The target is pyridoxine/pyridoxamine 5'-phosphate oxidase from Saprospiraceae, an enzyme of vitamin B6 metabolism. The site spans two helical stretches, with a strand and some loops nearby, and mixes hydrophobic and charged surface.

Target sequence: MNFLLESTVLADPINQFGLWLQEAYDAGDKMANTMVLSTVDAENIPSSRIVLLKDAHQNGFTFFTNYNSNKAKSLNQNKYASLLFFWKDLERQVMVVGKVNKLSKEESAAYFDTRPRDSQLASWASNQSEVIADRDQLDASFFYYQKKFETVAHIPMPDHWGGYILVPSSIEFWQGRENRLNDRLLFTSEDGKWILNRLSP

The binder is a 115-residue nanobody, and it starts as: QVQLVESGGGLVQAGGSLRLSCAASGFEVYRNAMYWYRQAPGKEREWVAAIWSIVSITEYADSVKGRFTISRDNAKNTVYLQMNSLKPEDTAVYYCYVYDGKSYWGQGTQVTVSA

This is the structural model for those sequences.
Amino acid sequence: MNFLLESTVLADPINQFGLWLQEAYDAGDKMANTMVLSTVDAENIPSSRIVLLKDAHQNGFTFFTNYNSNKAKSLNQNKYASLLFFWKDLERQVMVVGKVNKLSKEESAAYFDTRPRDSQLASWASNQSEVIADRDQLDASFFYYQKKFETVAHIPMPDHWGGYILVPSSIEFWQGRENRLNDRLLFTSEDGKWILNRLSP
Amino acid sequence: QVQLVESGGGLVQAGGSLRLSCAASGFEVYRNAMYWYRQAPGKEREWVAAIWSIVSITEYADSVKGRFTISRDNAKNTVYLQMNSLKPEDTAVYYCYVYDGKSYWGQGTQVTVSA
Repeated sequence: MNFLLESTVLADPINQFGLWLQEAYDAGDKMANTMVLSTVDAENIPSSRIVLLKDAHQNGFTFFTNYNSNKAKSLNQNKYASLLFFWKDLERQVMVVGKVNKLSKEESAAYFDTRPRDSQLASWASNQSEVIADRDQLDASFFYYQKKFETVAHIPMPDHWGGYILVPSSIEFWQGRENRLNDRLLFTSEDGKWILNRLSP
Repeated sequence: QVQLVESGGGLVQAGGSLRLSCAASGFEVYRNAMYWYRQAPGKEREWVAAIWSIVSITEYADSVKGRFTISRDNAKNTVYLQMNSLKPEDTAVYYCYVYDGKSYWGQGTQVTVSA
């Protein structure tokens, strides 16, 4: 049985998250970096959607999207968000809460460079969450950019695409156990230090 | 201050191998995504490989998949690019890159692959 104990958990919750993410991949979850991003708009209405974690490091958790999407509009109005990871076969959950900032164009462009070419073209062609006339309009836009960049080796990042970083204020690790006596360890960030507390199941 | 120093370039015949090193200082290589780029004469700089910070997932440009391997050694604070089955089109200056509040590039190391 996997236990989550104060005596064995890594002192840095980002490193602890990385350990659990790696264990999820090793257990065969090919989509272990899938997370639910929850945002709140200006009218205090929450919404959630699946996004992909791209990296986690000492500054926070990164993901990339179209800046004109509904999730991005919500983040412009309220920078607080949560990220939820669920690894069913391991009976594990991680909830990250914090403030979201845009990444610089420089950092976003480095990630954009790593995307497959067709994904780069799709980023140019798509205005995510906008109303369009039909599917043919989207296909025509993709063909336009495919032709525009046909002879270009390096496709530049479009201005409407980029990354966000969630700077965590808290990270909760949850480990399922028998009799619903689950382990819950909450890390809270205070002045650059992580304070660890156990929560009641 | 962040510094990146590449080494290991040189002249090699097609089909050969080289290992490039990127020695880092001013930050720890496991804390950030690390990238290799290259620039051939008269061409734009292009991405080659990346290694993610917390989970050692690696990604490669299509032109080098299966031939190049990025790795890191945290104890030596160094990132590597193992280049196998080299082709003349791999000829370029290879740069190590990291973003840590701003972009940092190494000075580059020349790789020349003769036919």

Numbering runs sequentially along each chain, with no antibody scheme. One of the target's helical stretches runs from Phe17 to Tyr25, the other from Glu106 to Thr114, and the strand from Lys54 to His57. Every structure here comes from a model, and every effect on binding is computed rather than measured.

## Round 1: W52F + I57R

With W52F + I57R, the binder may well bind more avidly, according to the prediction. In CDR2, Trp52 lies against the target's Lys54, Asp55 and Tyr111. The smaller Phe keeps the latter two and trades Lys54 for Thr114. Arg57 gives up isoleucine's contact with target Tyr25 and finds no steady partner, while binder Ile54 shifts from target Ile14 to Leu21. The smaller ring may fit better, but neither edit is tested alone. Both carry forward.

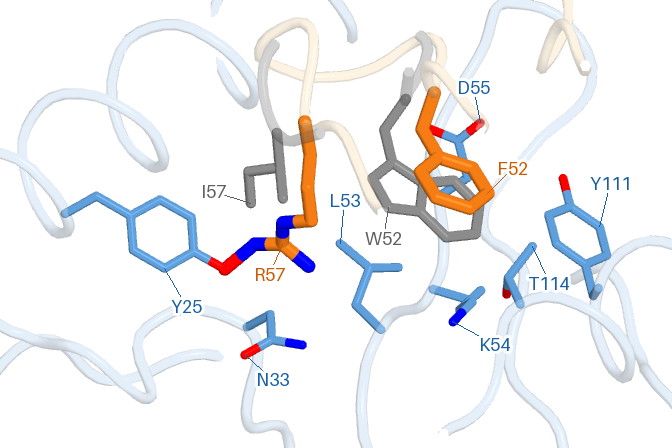
W52F + I57R near target Tyr25, Lys54, Asp55, Tyr111 and Thr114, with old side chains gray, new ones orange and target residues blue. Dashes in these pictures mark polar contacts in a single prediction; only those that persist from model to model count as bonds in the text.

## Round 2: Y35R + S53L

Against the running best, Y35R + S53L likely loses heavily on predicted binding. Tyr35 in CDR1 rests on the target's Ala110 and Thr114. Arg hydrogen-bonds to the Ala110 backbone but leaves Thr114. Leu53 loses serine's side-chain hydrogen bond to target Asp55, and binder Ile54 loses its backbone bond to the same residue. Leucine may be crowding the strand. The pair is dropped.

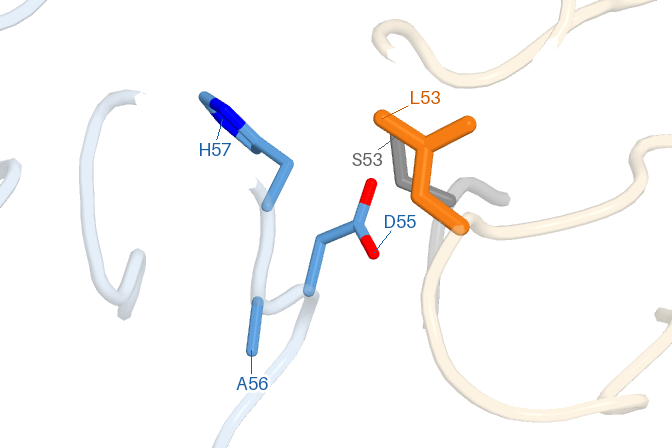
S53L beside target Asp55, Ala56 and His57.

## Round 3: A33R + Y97G

A33R + Y97G appears highly detrimental to predicted binding. Ala33 in CDR1 sits against the target's Tyr111, and Tyr97 in CDR3 grazes Glu106 and Ala110. The edited binder cannot be placed reliably, so there are no new contacts to read. Arginine may not fit in alanine's space, or glycine may leave CDR3 unsupported. Neither stays.

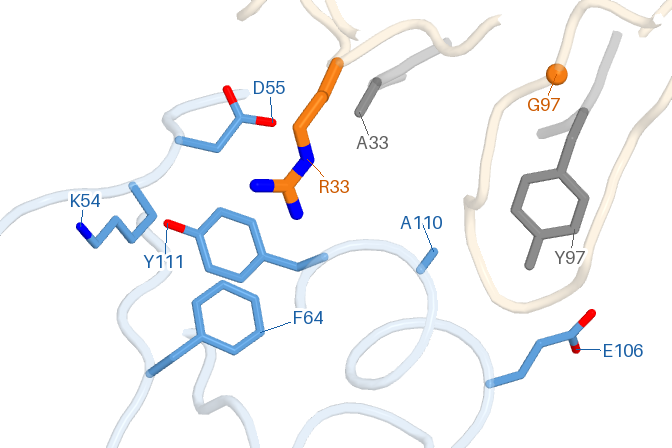
A33R + Y97G, with target Glu106, Ala110 and Tyr111 among the residues drawn.

## Round 4: S53A + V55L

With S53A + V55L, the binder is expected to hold the target more tightly. Ala53 gives up the side-chain hydrogen bond to target Asp55 but keeps the backbone bond and the contact with His57, so the hydroxyl looks dispensable. Val55 touches the target's Leu21 and Gln22, and the longer Leu also reaches Gly18 and Tyr25, though binder Ile54 leaves Gly18. Wider coverage of the helix plausibly helps. This becomes the running best.

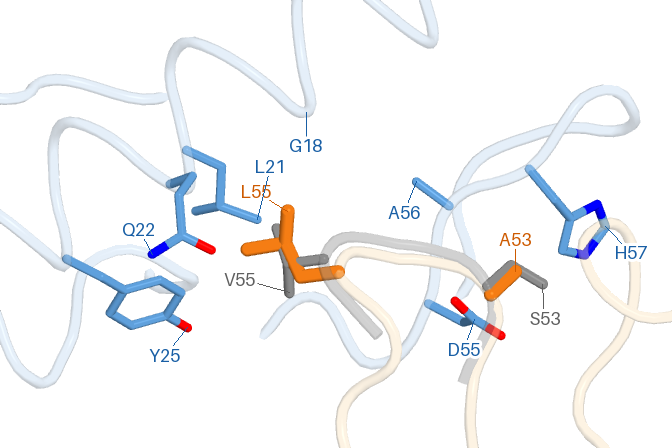
S53A + V55L against target Gly18, Leu21, Gln22, Tyr25, Asp55 and His57.

## Round 5: F52L + Y97L

Set against the running best, F52L + Y97L likely loses by a wide margin in computed binding. Leu52 leaves the target's Asp55 and Tyr111 for Lys54, and Leu97 only brushes Ala110. Binder Arg57, which by now hydrogen-bonds to the target's Lys54 backbone, swaps that bond for contact with Tyr25. Binder Glu59 gains a salt bridge to target Lys54, which apparently cannot make up for the missing rings. Both edits are discarded.

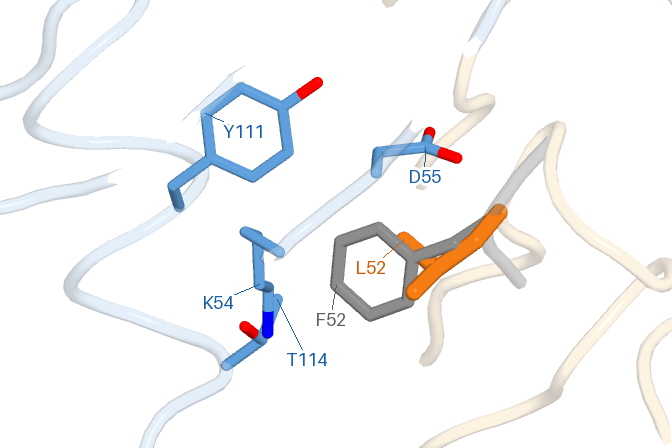
F52L among target Lys54, Asp55, Tyr111 and Thr114.

## Round 6: Y30S + D100V

Y30S + D100V appears inconsequential for modelled binding. Neither position 30 in CDR1 nor position 100 in CDR3 makes steady contact with the target, before or after. Binder Tyr97 settles onto target Ala110, with no evident benefit. The running best stands.

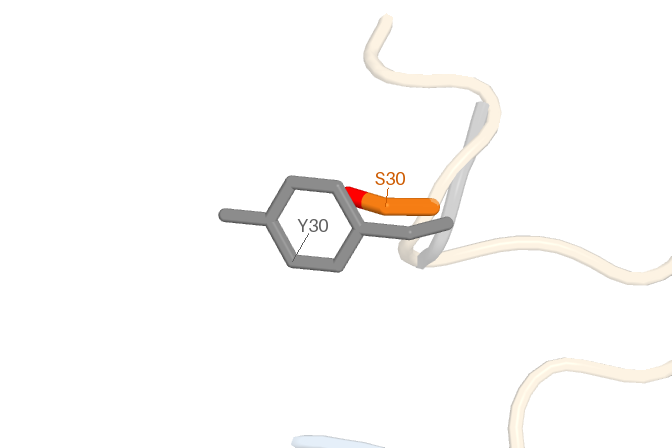
Y30S, with no target residue close enough to be drawn.

## Round 7: A50N + I54L

With A50N + I54L, the binder may well bind less avidly, the model suggests. Position 50 in CDR2 only skims the target's Thr114 as either Ala or Asn. Leu54 keeps isoleucine's contacts with target Phe17, Leu21, Asp55 and Ala56, and adds Leu53. The contacts don't explain the decline, and the edits are left behind.

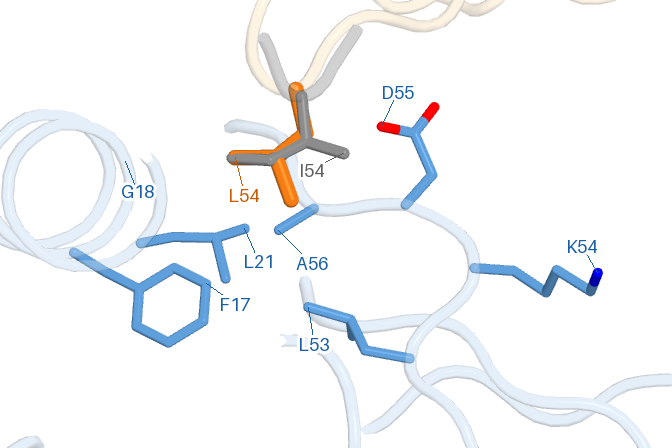
I54L beside target Phe17, Leu21, Leu53, Asp55 and Ala56.

## Round 8: R31N + N32H

Against the running best, R31N + N32H likely wins on predicted binding. Arg31 in CDR1 simply leans on the target's Gln58, whereas Asn also hydrogen-bonds to its backbone. A short amide may suit this loop better than a long, flexible charge. Position 32 has no steady partner either way, though an indirect effect is possible, and binder Tyr97 closes onto target Ala110. Both edits are kept.

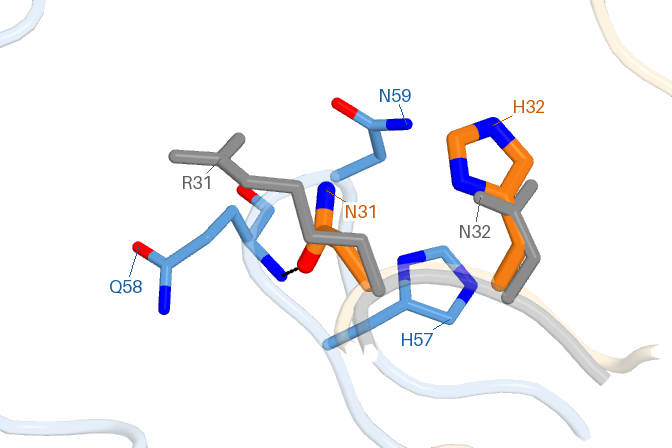
R31N + N32H by target His57, Gln58 and Asn59.

## Round 9: L55I + Y97F

L55I + Y97F appears detrimental to computed binding. Ile55 retains the target's Gly18, Leu21 and Tyr25 but loses Gln22, perhaps because it branches closer to the backbone. Phe97 rests on target Ala110 just as tyrosine does. Either the altered shape or the missing hydroxyl could be responsible, and neither edit is retained.

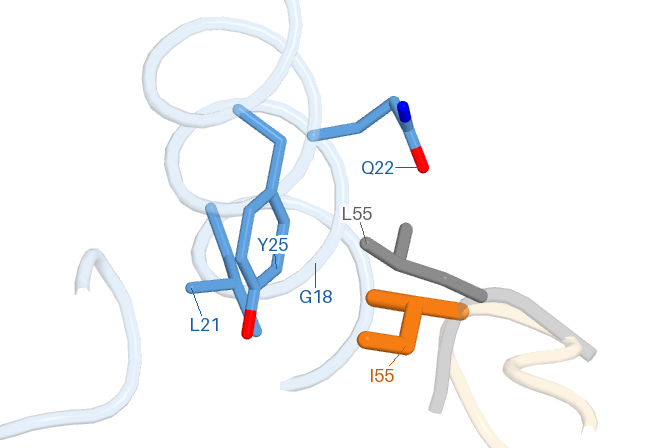
L55I along target Gly18, Leu21, Gln22 and Tyr25.

## Round 10: F52I + R57S

With F52I + R57S, the binder is predicted to bind far more weakly. Ile52 keeps target Asp55 but loses Tyr111, and Ser57 lacks arginine's bond to the Lys54 backbone. Neighboring binder residues loosen too: Ala53 leaves the target's His57, and Ile54 stops packing against Leu21 and Asp55. As in round 5, removing the ring at 52 coincides with losing Tyr111. The pair is dropped.

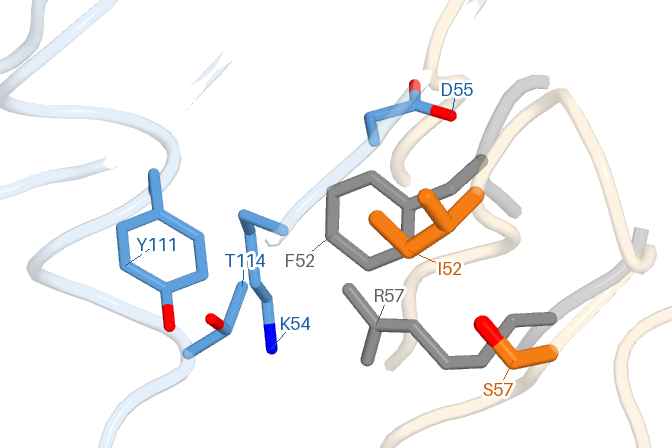
F52I + R57S near target Lys54, Asp55, Tyr111 and Thr114.

## Round 11: Y99K + S103G

Compared with the running best, Y99K + S103G likely loses badly on modelled binding. Tyr99 in CDR3 hydrogen-bonds to the target's Ser104 and lies across Glu106 and Glu107, while Ser103 hardly meets Glu106. Lysine might seem a match for those glutamates, yet no trustworthy arrangement of the complex emerges. The tyrosine's shape and hydroxyl may matter more than charge. Nothing carries forward.

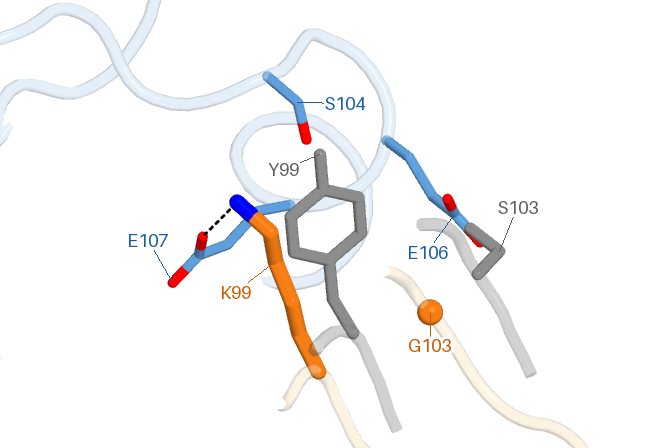
Y99K + S103G facing target Ser104, Glu106 and Glu107.

## Round 12: L55P + S103D

L55P + S103D appears very damaging to predicted binding. Pro55 keeps the target's Leu21 and Tyr25 but loses Gly18 and Gln22, and its rigid backbone may distort CDR2, since binder Ile54 also shifts. Asp103 gains a hydrogen bond to target Ser104 but brings a negative charge close to Glu106, a probable repulsion. Both are set aside.

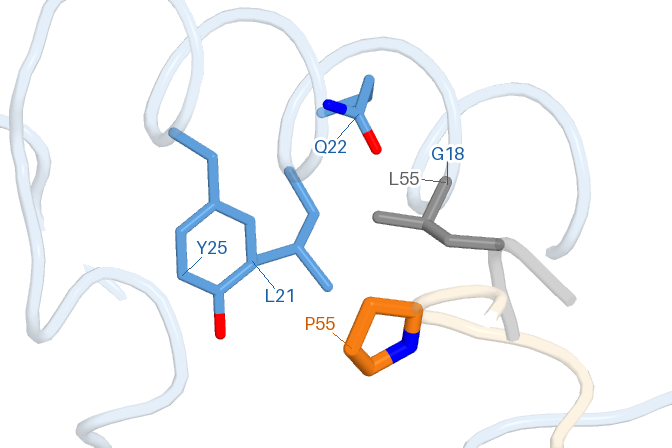
L55P next to target Gly18, Leu21, Gln22 and Tyr25.

## Round 13: I54L + L55N

With I54L + L55N, the binder may well bind much as before, going by the model. Leu54 reproduces isoleucine's packing and its backbone bonds to target Asp55 and Ala56. Asn55 gives up the target's Leu21, Gln22 and Tyr25 but hydrogen-bonds to the Gly18 backbone, which may compensate. The tie also hints that Asn50 was the burden in round 7. The running best is unchanged.

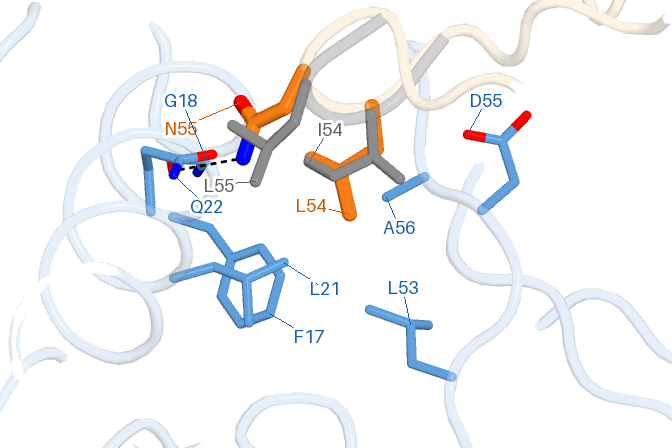
I54L + L55N near target Phe17, Gly18, Leu21, Asp55 and Ala56.

## Round 14: Y35I + Y99G

Against the running best, Y35I + Y99G likely loses a great deal of computed affinity. Ile35 holds the target's Ala110 but not Thr114. Gly99 loses tyrosine's hydrogen bond to target Ser104 and nearly all its contact with Glu106 and Glu107. New hydrogen bonds elsewhere seem a poor substitute for two broad rings. The tyrosines stay.

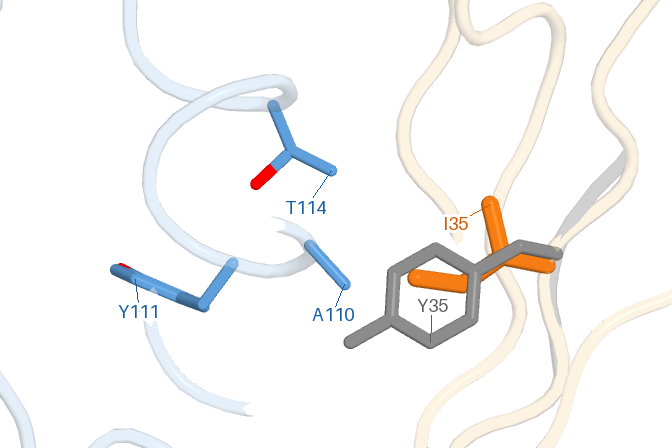
Y35I beside target Ala110, Tyr111 and Thr114.

## Round 15: Y35K + F52G

Y35K + F52G appears severely detrimental to modelled binding. Together, Tyr35 and Phe52 cover the target's Ala110, Thr114, Tyr111 and Asp55. With a flexible charge replacing one and no side chain replacing the other, the binder has no dependable placement. The edits probably hollow out the middle of the interface, and both are discarded.

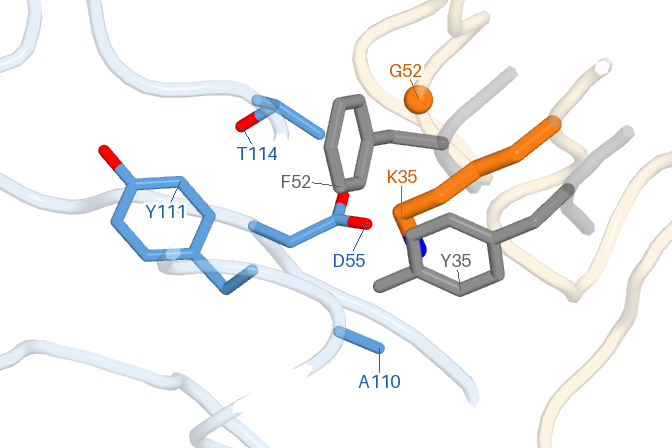
Y35K + F52G near target Asp55, Ala110, Tyr111 and Thr114.

## Round 16: Y35F + Y97N

With Y35F + Y97N, the binder is expected to bind far less avidly. Phe35 preserves tyrosine's contacts with the target's Ala110 and Thr114, while Asn97 slips to the fringe of Ala110. That points toward position 97, although the lost hydroxyl at 35 cannot be excluded. The pair is not kept.

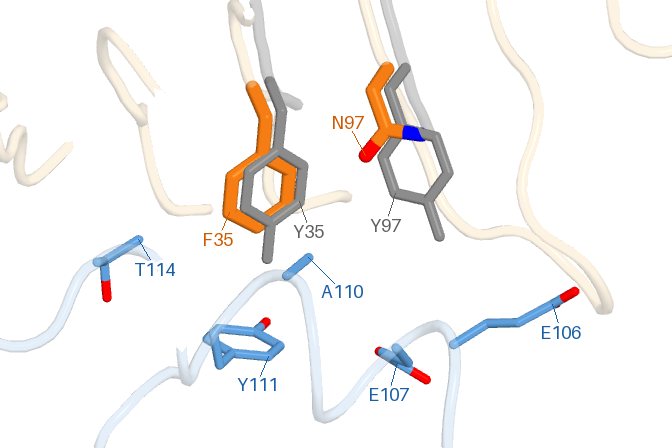
Y35F + Y97N facing target Glu106, Glu107, Ala110, Tyr111 and Thr114.

## What this target wants

The best design comes from round 8 and carries R31N + N32H + W52F + S53A + V55L + I57R. It is predicted to bind far better than the start, with a confidently modelled interface.

Final sequence: QVQLVESGGGLVQAGGSLRLSCAASGFEVYNHAMYWYRQAPGKEREWVAAIFAILSRTEYADSVKGRFTISRDNAKNTVYLQMNSLKPEDTAVYYCYVYDGKSYWGQGTQVTVSA

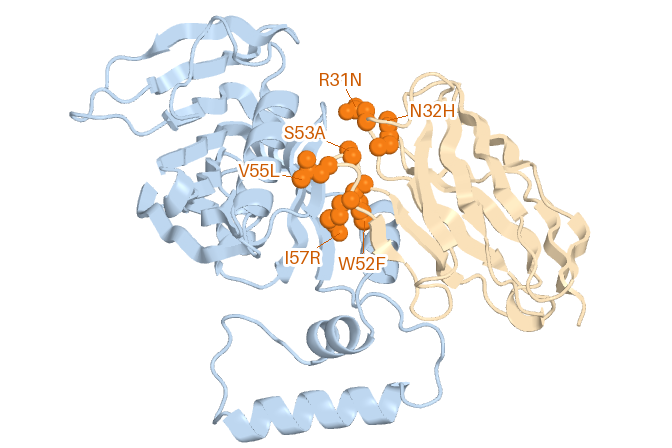
The final complex, with the target pale blue, the binder pale orange and side chains that differ from the start as orange spheres.

Because edits come in pairs, single-position preferences are inferences. Around the target's Glu106 to Thr114 helix, the predictions favor aromatic side chains: binder Tyr35 on Ala110 and Thr114, Phe52 on Tyr111, Tyr97 on Ala110, and Tyr99 across the glutamates with a hydrogen bond to Ser104. Framework residues Tyr37 and Trp47, never edited, cover target Asp113.

Along the target's strand, they favor a small binder residue at 53 and Ile or Leu at 54, with backbone bonds to Asp55 and Ala56. Binder Arg57 and Asn31 add hydrogen bonds to the backbones of target Lys54 and Gln58. At binder position 55, leucine spans the helix from Gly18 to Tyr25, though a hydrogen-bonding asparagine may serve as well.

The predictions argue against replacing the binder's rings at 35, 52, 97 and 99 with non-aromatic residues, and against bulk at 33 or 53, proline at 55 and a negative charge near target Glu106.